Substitutions in an antibody Fv against a GIY-YIG nuclease family protein

The surface this Fv covers is a patch of helices and neighbouring loops on a bacterial GIY-YIG nuclease family protein. Every structure and binding verdict here comes from computation rather than measurement.

Target: MSALTFGKRNRYRFMSGGTLEQWKPAGGGAIYAVTYKADAVSRPKNHTVVFFGETPDLSLQAESIRRELQKWWNENGGSNGDLFLHVHEMPGSSQFERISVQKQLISEYDPHGNN

Starting Fv: VH: QVQLQQSGADLVRPGASVKLSCTASGFTLTGYYMHWVKQRPEQGLEWIGRILLGRGDTKYAPKFQDKATLTADTSSNTAYLQLSSLTSEDTAVYYCGRIDTEFSWGQGTTLTVSS VL: DIVMTQSQKLMSTSVGDRVSITCKASQIVDNLAAWYQQKPGQSPKPLIYLADDRYTGVPDRFTGSGSGTDFTLTINNVQSDDLADYFCLQDGKYSGTFGAGTKLELK

The predicted pose of the binder on its target:
Amino acid sequence: MSALTFGKRNRYRFMSGGTLEQWKPAGGGAIYAVTYKADAVSRPKNHTVVFFGETPDLSLQAESIRRELQKWWNENGGSNGDLFLHVHEMPGSSQFERISVQKQLISEYDPHGNN
Amino acid sequence: QVQLQQSGADLVRPGASVKLSCTASGFTLTGYYMHWVKQRPEQGLEWIGRILLGRGDTKYAPKFQDKATLTADTSSNTAYLQLSSLTSEDTAVYYCGRIDTEFSWGQGTTLTVSS
Amino acid sequence: DIVMTQSQKLMSTSVGDRVSITCKASQIVDNLAAWYQQKPGQSPKPLIYLADDRYTGVPDRFTGSGSGTDFTLTINNVQSDDLADYFCLQDGKYSGTFGAGTKLELK
């Protein structure tokens, strides 16, 4: 299981969910990070974050998350299979809790997909 | 826009049970929490609990653990609050709503418990 | 359980004044506090979330501040339309909790 860490002020561990197409979400509240590999040949383990999202339940919202992200990515010149999903689980969380984390991460990374 | 329509006013006897409803229009509630709140005359708001529509996961305030039961029917986009063993302390206005950045609350249902 | 305490039940003010309504949490709740407005016969309406973020459409004369346990809603240049009940709320892990409310009225 691979993991990425995001956050400068507070640090959050995100577990790999695979590509957006292969992702099999668990239930529960979460923050998710969407990444792509800007240099997959020379730096195949490096990820560039393009979106931070939050959800009260990953599994119940998975299909809409996948659909909207893929549509956005394709409209910006991306291809199917480019995007990876990473999850920081927050079971039992309120939206305010999740948005507090999400806002920190957006402010620190300024991901293009959150514009 | 999101709208939440609550069931009409109800008058019940002590010791009975009642089931209040809250139906969403303008969006599908699956994958979101619906909250229930009690307001007695000249008193503040009391959080009763929340239910995740689609999965049915619930959380209750300790005061309401043995008083309230939250359920939902995703096919009708409706959440329910059942109150049992009614007493005069249960006389109140009951609201359903989202407690998040997309805020929406119903109009309230007045419940009167009278001998 | 977390208790949200609004020590002032009633505050009298005049149009144009600056008013501060306070709320104290019984435990640290970080910035997970919100403020709601309620007029007679109406459902509560949102003002502030995450201690200091305004909901869309809320005038900038409403400001929230605080963190940890002490939170304040400040209304600058009070308008007659601002006369209402004001509730603080925390909503975090496992439960939400409201304050008992503060009624704002004209002198």

HC and LC mark the antibody's heavy and light chains, each numbered sequentially; residues without a chain label are the target's. The template is the best design so far, and each mutant is built on it and compared with it.

Given phenylalanine in place of HC Asp100 and leucine in place of LC Asp91, the mutant is expected to fall far short of the template. HC Asp100 normally rests against Gln95, while LC Asp91 lies against Phe96 and hydrogen bonds through its backbone to Ser94. No reliable pose emerges, so it is only a guess that the larger, greasy side chains crowd this helix.

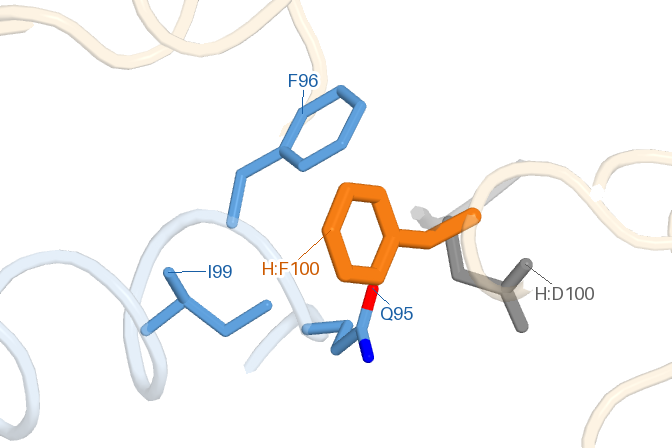
Phenylalanine in place of HC Asp100, overlaid on the template pose by Gln95, Phe96 and Ile99, with the old side chain gray, the new one orange and target residues blue. Throughout, dashed lines are the polar contacts of just the one model drawn; the text follows the consensus of the predictions, so the two can differ.

With isoleucine in place of HC Gly31 and arginine in place of LC Asn31, predicted binding moves in neither direction, and the template stays. HC Ile31 trades glycine's backbone hydrogen bond to Gln61 for glancing contact with Pro56, Leu60 and Gln61. LC Arg31 gives up a faint touch on Ser100, and HC Ile99 comes off Phe96.

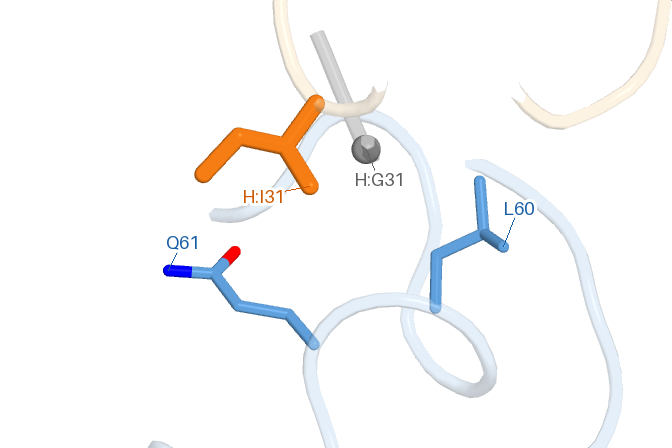
Isoleucine in place of HC Gly31, with Leu60 and Gln61.

Put lysine in place of HC Arg50, tyrosine in place of HC Leu52, asparagine in place of LC Ala34 and aspartate in place of LC Gly92, and predicted binding goes down. HC Lys50, shorter than arginine, loses the hydrogen bond to the target's Gly92 backbone, though HC Tyr33 gains one. HC Tyr52 swaps packing on Asp57 and Leu60 for a bond to the Pro56 backbone. The LC contacts hardly change, but bonds to Gln61 and Ser59 disappear, so the losses may outweigh the gains.

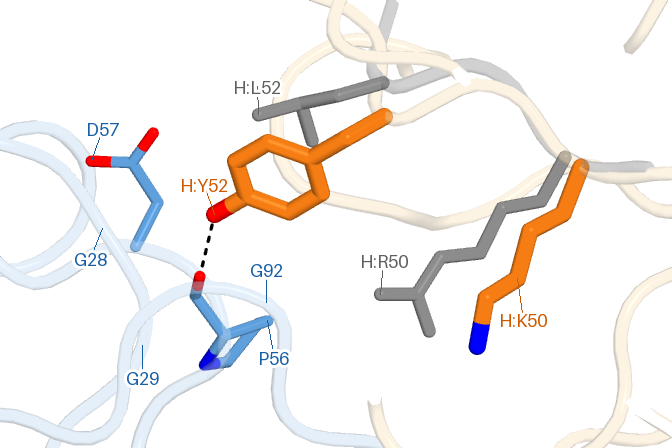
Tyrosine in place of HC Leu52 and lysine in place of HC Arg50, with the template overlaid on the new pose by Gly28, Gly29, Pro56, Asp57 and Gly92.

The mutant with isoleucine in place of HC Gly31 and lysine in place of HC Leu52 is predicted to bind better, and becomes the template. HC Ile31 now sits properly against Pro56, Leu60 and Gln61, a sensible home for a branched hydrocarbon. HC Lys52 drops leucine's packing and hydrogen bonds to the Pro56 backbone, while HC Tyr32 replaces HC Tyr33 against that proline. The isoleucine and a bond to Pro56 have each appeared without a gain, so the combination may be what counts.

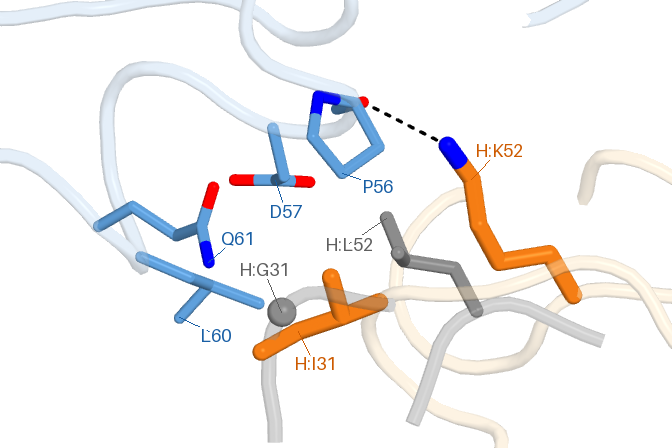
Isoleucine in place of HC Gly31 and lysine in place of HC Leu52, with Pro56, Asp57, Leu60 and Gln61.

For glutamate in place of HC Arg55 and arginine in place of LC Asn31, modelled binding deteriorates. HC Arg55 has a salt bridge to Asp57 and hydrogen bonds to Ser59 and the Gly27 backbone; glutamate offers only a bond to the Gly28 backbone. LC Arg31 also forfeits the bond that asparagine makes to Ser100 in this template. Too little seems to replace what is lost.

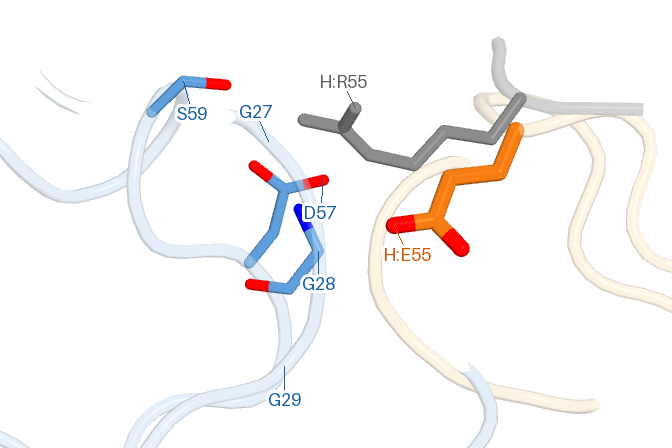
Glutamate in place of HC Arg55, with Gly27, Gly28, Gly29, Asp57 and Ser59.

Given glutamate in place of HC Arg55, serine in place of HC Thr101, methionine in place of LC Leu32 and isoleucine in place of LC Tyr94, the mutant is expected to bind far more weakly. Besides removing the Asp57 salt bridge, this alters HC Thr101, which bonds to Gln95, and LC Leu32, which lies against Phe96 and Glu97. LC Tyr94 has no lasting contact to lose. Without a trustworthy pose, the blame cannot be divided.

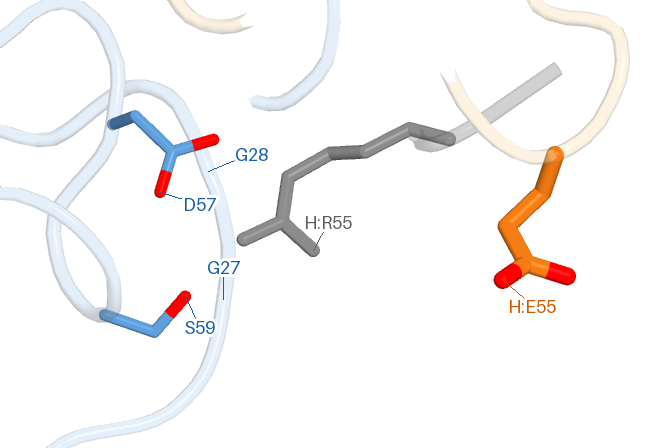
Glutamate in place of HC Arg55, overlaid on the template pose by Gly27, Gly28, Asp57 and Ser59.

With phenylalanine in place of HC Tyr33, methionine in place of LC Leu50, tyrosine in place of LC Asp91 and arginine in place of LC Tyr94, predicted binding heads steeply downward. In the template, LC Leu50 and LC Asp91 both touch Phe96, and HC Tyr33 grazes Gly92 and Ser93. Reshaping two neighbours of Phe96 could spoil its fit, but there is no dependable pose to check.

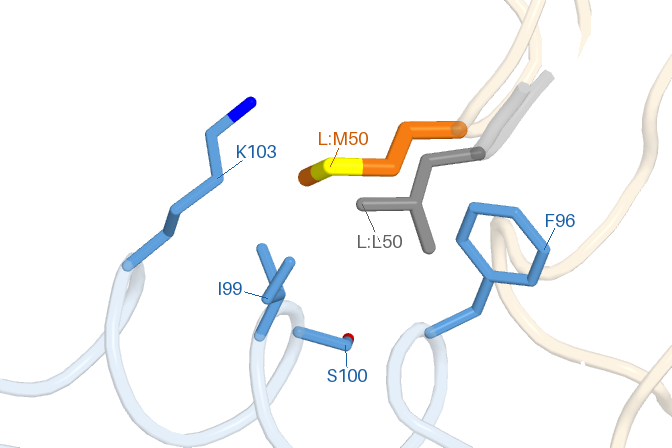
Methionine in place of LC Leu50, overlaid on the template pose by Phe96, Ile99, Ser100 and Lys103.

Put isoleucine in place of HC Leu29, lysine in place of HC Thr30, alanine in place of HC Gly54 and glutamate in place of HC Arg55, and predicted binding goes up, making this the template. The first three touch the target lightly or not at all. HC Glu55 again sacrifices the salt bridge, but here it lies against Gly28 and bonds to the backbones of Gly29 and Gly92. HC Tyr33 also bonds to Gly92, and HC Ile31 gains Asp57. Glycine leaves its backbone accessible to polar groups, and the neighbouring substitutions may let glutamate exploit that more fully than before.

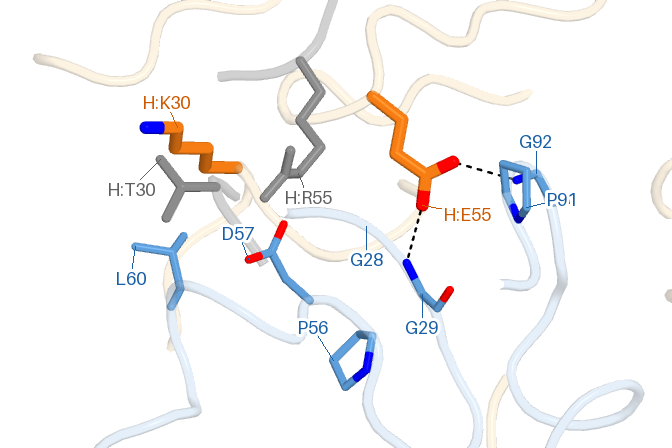
Glutamate in place of HC Arg55 and lysine in place of HC Thr30, with Gly28, Gly29, Pro56, Asp57, Leu60, Pro91 and Gly92.

The mutant with serine in place of HC Thr101 and asparagine in place of LC Gly92 is predicted to bind far worse. Serine keeps both hydrogen bonds to Gln95 but, lacking threonine's methyl, stops packing against Gln95 and Phe96. LC Asn92 loses a light touch on Ser94. Either the methyl or glycine's backbone freedom may matter, though these small contact changes hardly explain so large a drop.

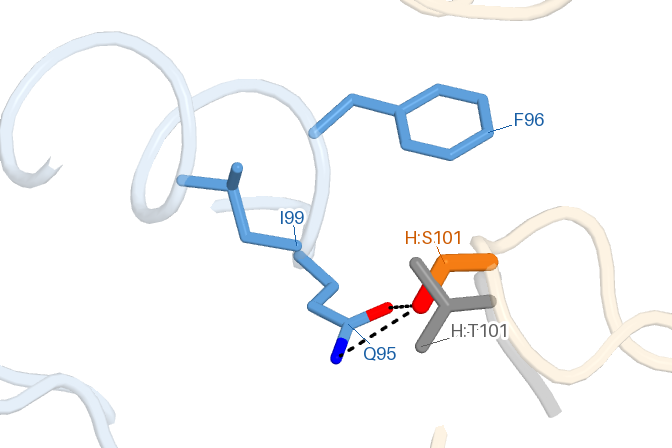
Serine in place of HC Thr101, with Gln95, Phe96 and Ile99.

For histidine in place of HC Tyr32, threonine in place of LC Asn31, asparagine in place of LC Tyr55 and histidine in place of LC Gly92, modelled binding deteriorates sharply. The smaller HC His32 only skims Pro56, LC Thr31 loses the Ser100 bond, and LC Asn55 and LC His92 lose faint contacts. The pose shifts and LC Asp91 releases Ser94, suggesting a general loosening.

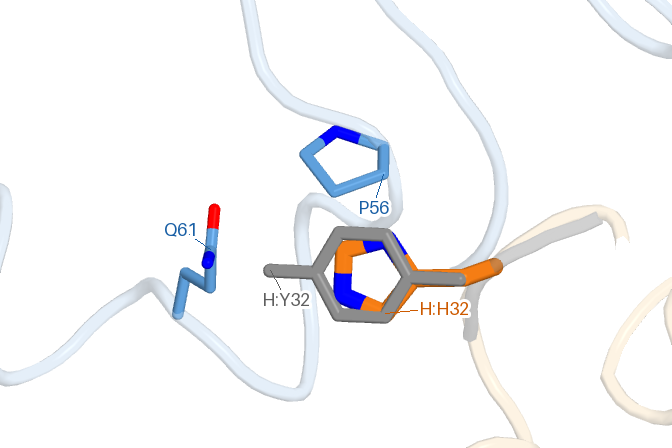
Histidine in place of HC Tyr32, with Pro56 and Gln61.

Given glycine in place of HC Phe103 and arginine in place of LC Asn31, the mutant is expected to surpass the template, and it takes over. The contacts do not explain this. HC position 103 makes no stable contact before or after, LC Arg31 drops the Ser100 bond, and LC Asp91 loses its bond to Ser94. An indirect effect on the shape of the heavy chain's third binding loop is possible.

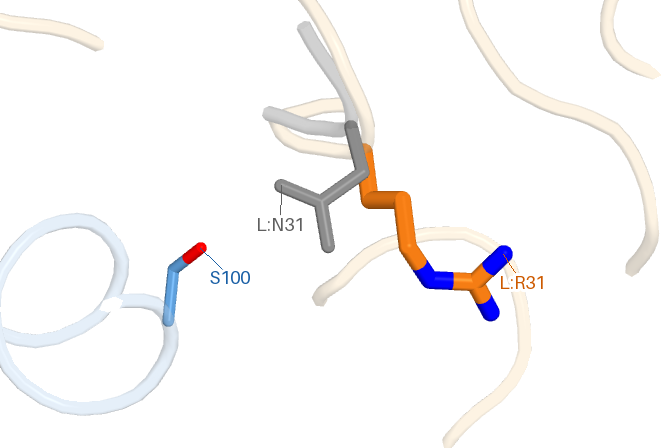
Arginine in place of LC Asn31, with Ser100.

With phenylalanine in place of HC Asp57 and valine in place of LC Gly92, predicted binding turns strongly downward, leaving no credible pose. The original residues only brush the target's Gly92 and Glu97, respectively, so added bulk or a strained loop seems likelier than lost contact.

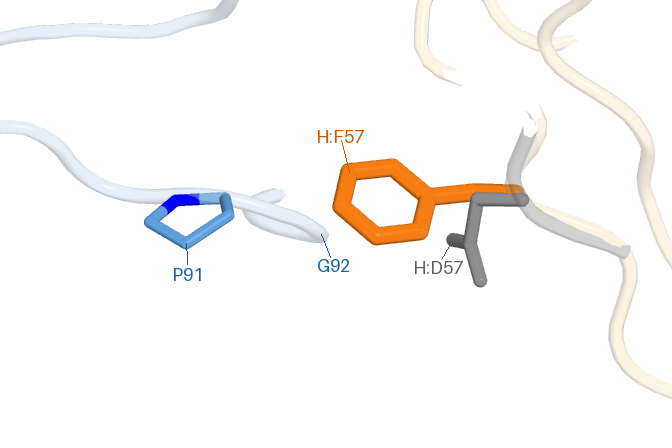
Phenylalanine in place of HC Asp57, overlaid on the template pose by Pro91 and Gly92.

Put phenylalanine in place of HC Tyr33 and valine in place of LC Lys93, and predicted binding falls a long way. Phenylalanine lacks the hydroxyl for tyrosine's bond to the Gly92 backbone. LC Lys93 bonds to Glu97 through its own backbone, which a branched valine might reposition. The pose is too uncertain to confirm either idea.

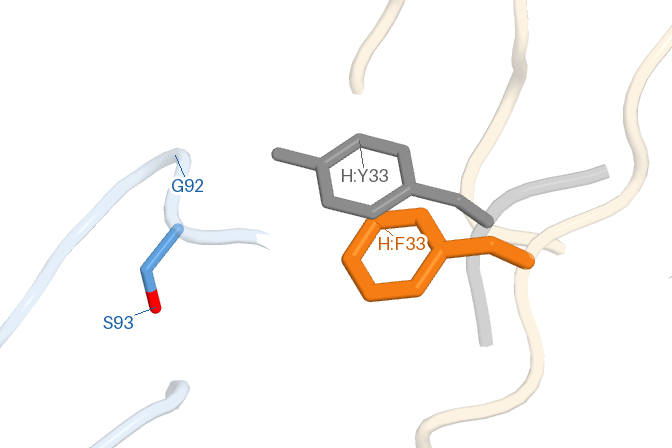
Phenylalanine in place of HC Tyr33, overlaid on the template pose by Gly92 and Ser93.

The mutant with tyrosine in place of LC Asp53 and alanine in place of LC Lys93 is predicted to bind much worse, with no convincing pose. Tyrosine cannot keep aspartate's salt bridge to Lys103. Alanine could retain the backbone bond to Glu97, but removes a positive charge near that acid, so both substitutions may cost charge complementarity.

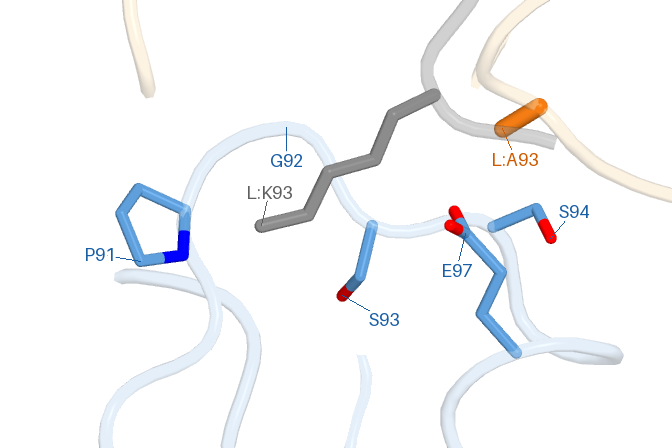
Alanine in place of LC Lys93, overlaid on the template pose by Pro91, Gly92, Ser93, Ser94 and Glu97.

For aspartate in place of HC Thr28 and threonine in place of LC Tyr49, modelled binding deteriorates severely, and no pose can be trusted. HC Thr28 has no consistent target contact, whereas the framework residue LC Tyr49 lies against Phe96. Losing that aromatic partner is the likelier cause.

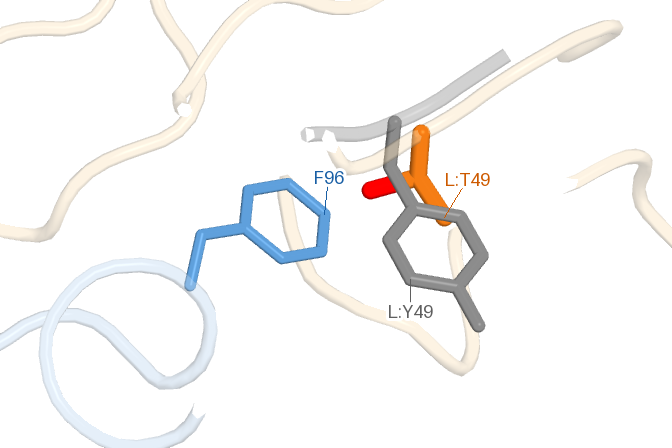
Threonine in place of LC Tyr49, overlaid on the template pose by Phe96.

The best design is therefore the mutant that introduces HC Gly103 and LC Arg31, also carrying HC Ile29, Lys30, Ile31, Lys52, Ala54 and Glu55. It has a confidently modelled interface and is predicted to bind far better than the start.

Final Fv: VH: QVQLQQSGADLVRPGASVKLSCTASGFTIKIYYMHWVKQRPEQGLEWIGRIKLAEGDTKYAPKFQDKATLTADTSSNTAYLQLSSLTSEDTAVYYCGRIDTEGSWGQGTTLTVSS VL: DIVMTQSQKLMSTSVGDRVSITCKASQIVDRLAAWYQQKPGQSPKPLIYLADDRYTGVPDRFTGSGSGTDFTLTINNVQSDDLADYFCLQDGKYSGTFGAGTKLELK

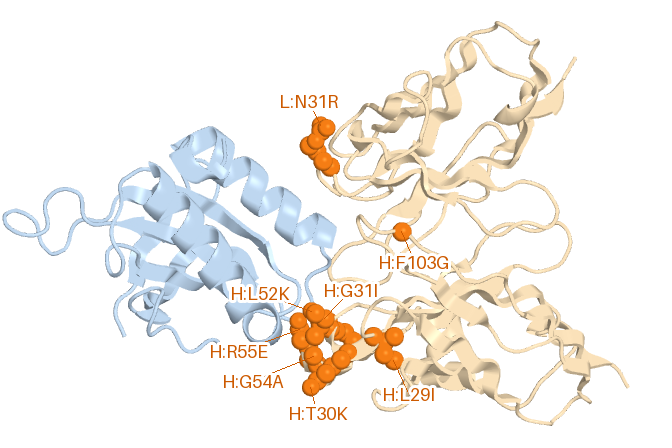
The whole final complex, with the target pale blue, the Fv pale orange and side chains that differ from the start as orange spheres.

On the helix running from Gln95 to Lys103, the predictions favor hydrophobic and aromatic side chains around Phe96, supplied by LC Leu32, Tyr49 and Leu50. They also favor HC Asp100 and Thr101 against Gln95, LC Lys93 by Glu97, and an acid at LC 53 facing Lys103.

Across the rest of the site, they favor HC Ile31 against Leu60 and HC Tyr32 against Pro56, with polar side chains reaching exposed backbone: HC Tyr33 and Arg50 to Gly92, HC Lys52 to Pro56 despite the like charge of nearby Arg98, and HC Glu55 to Gly29 and Gly92. That glutamate comes out ahead only alongside HC Ile29, Lys30 and Ala54.

The predictions argue against stripping the HC Tyr33 hydroxyl or HC Thr101 methyl, putting large hydrophobics at LC 91, and replacing LC Gly92 or Lys93. Each of these recurs only in mutants predicted to bind worse, but no substitution is tested alone, so they remain inferences.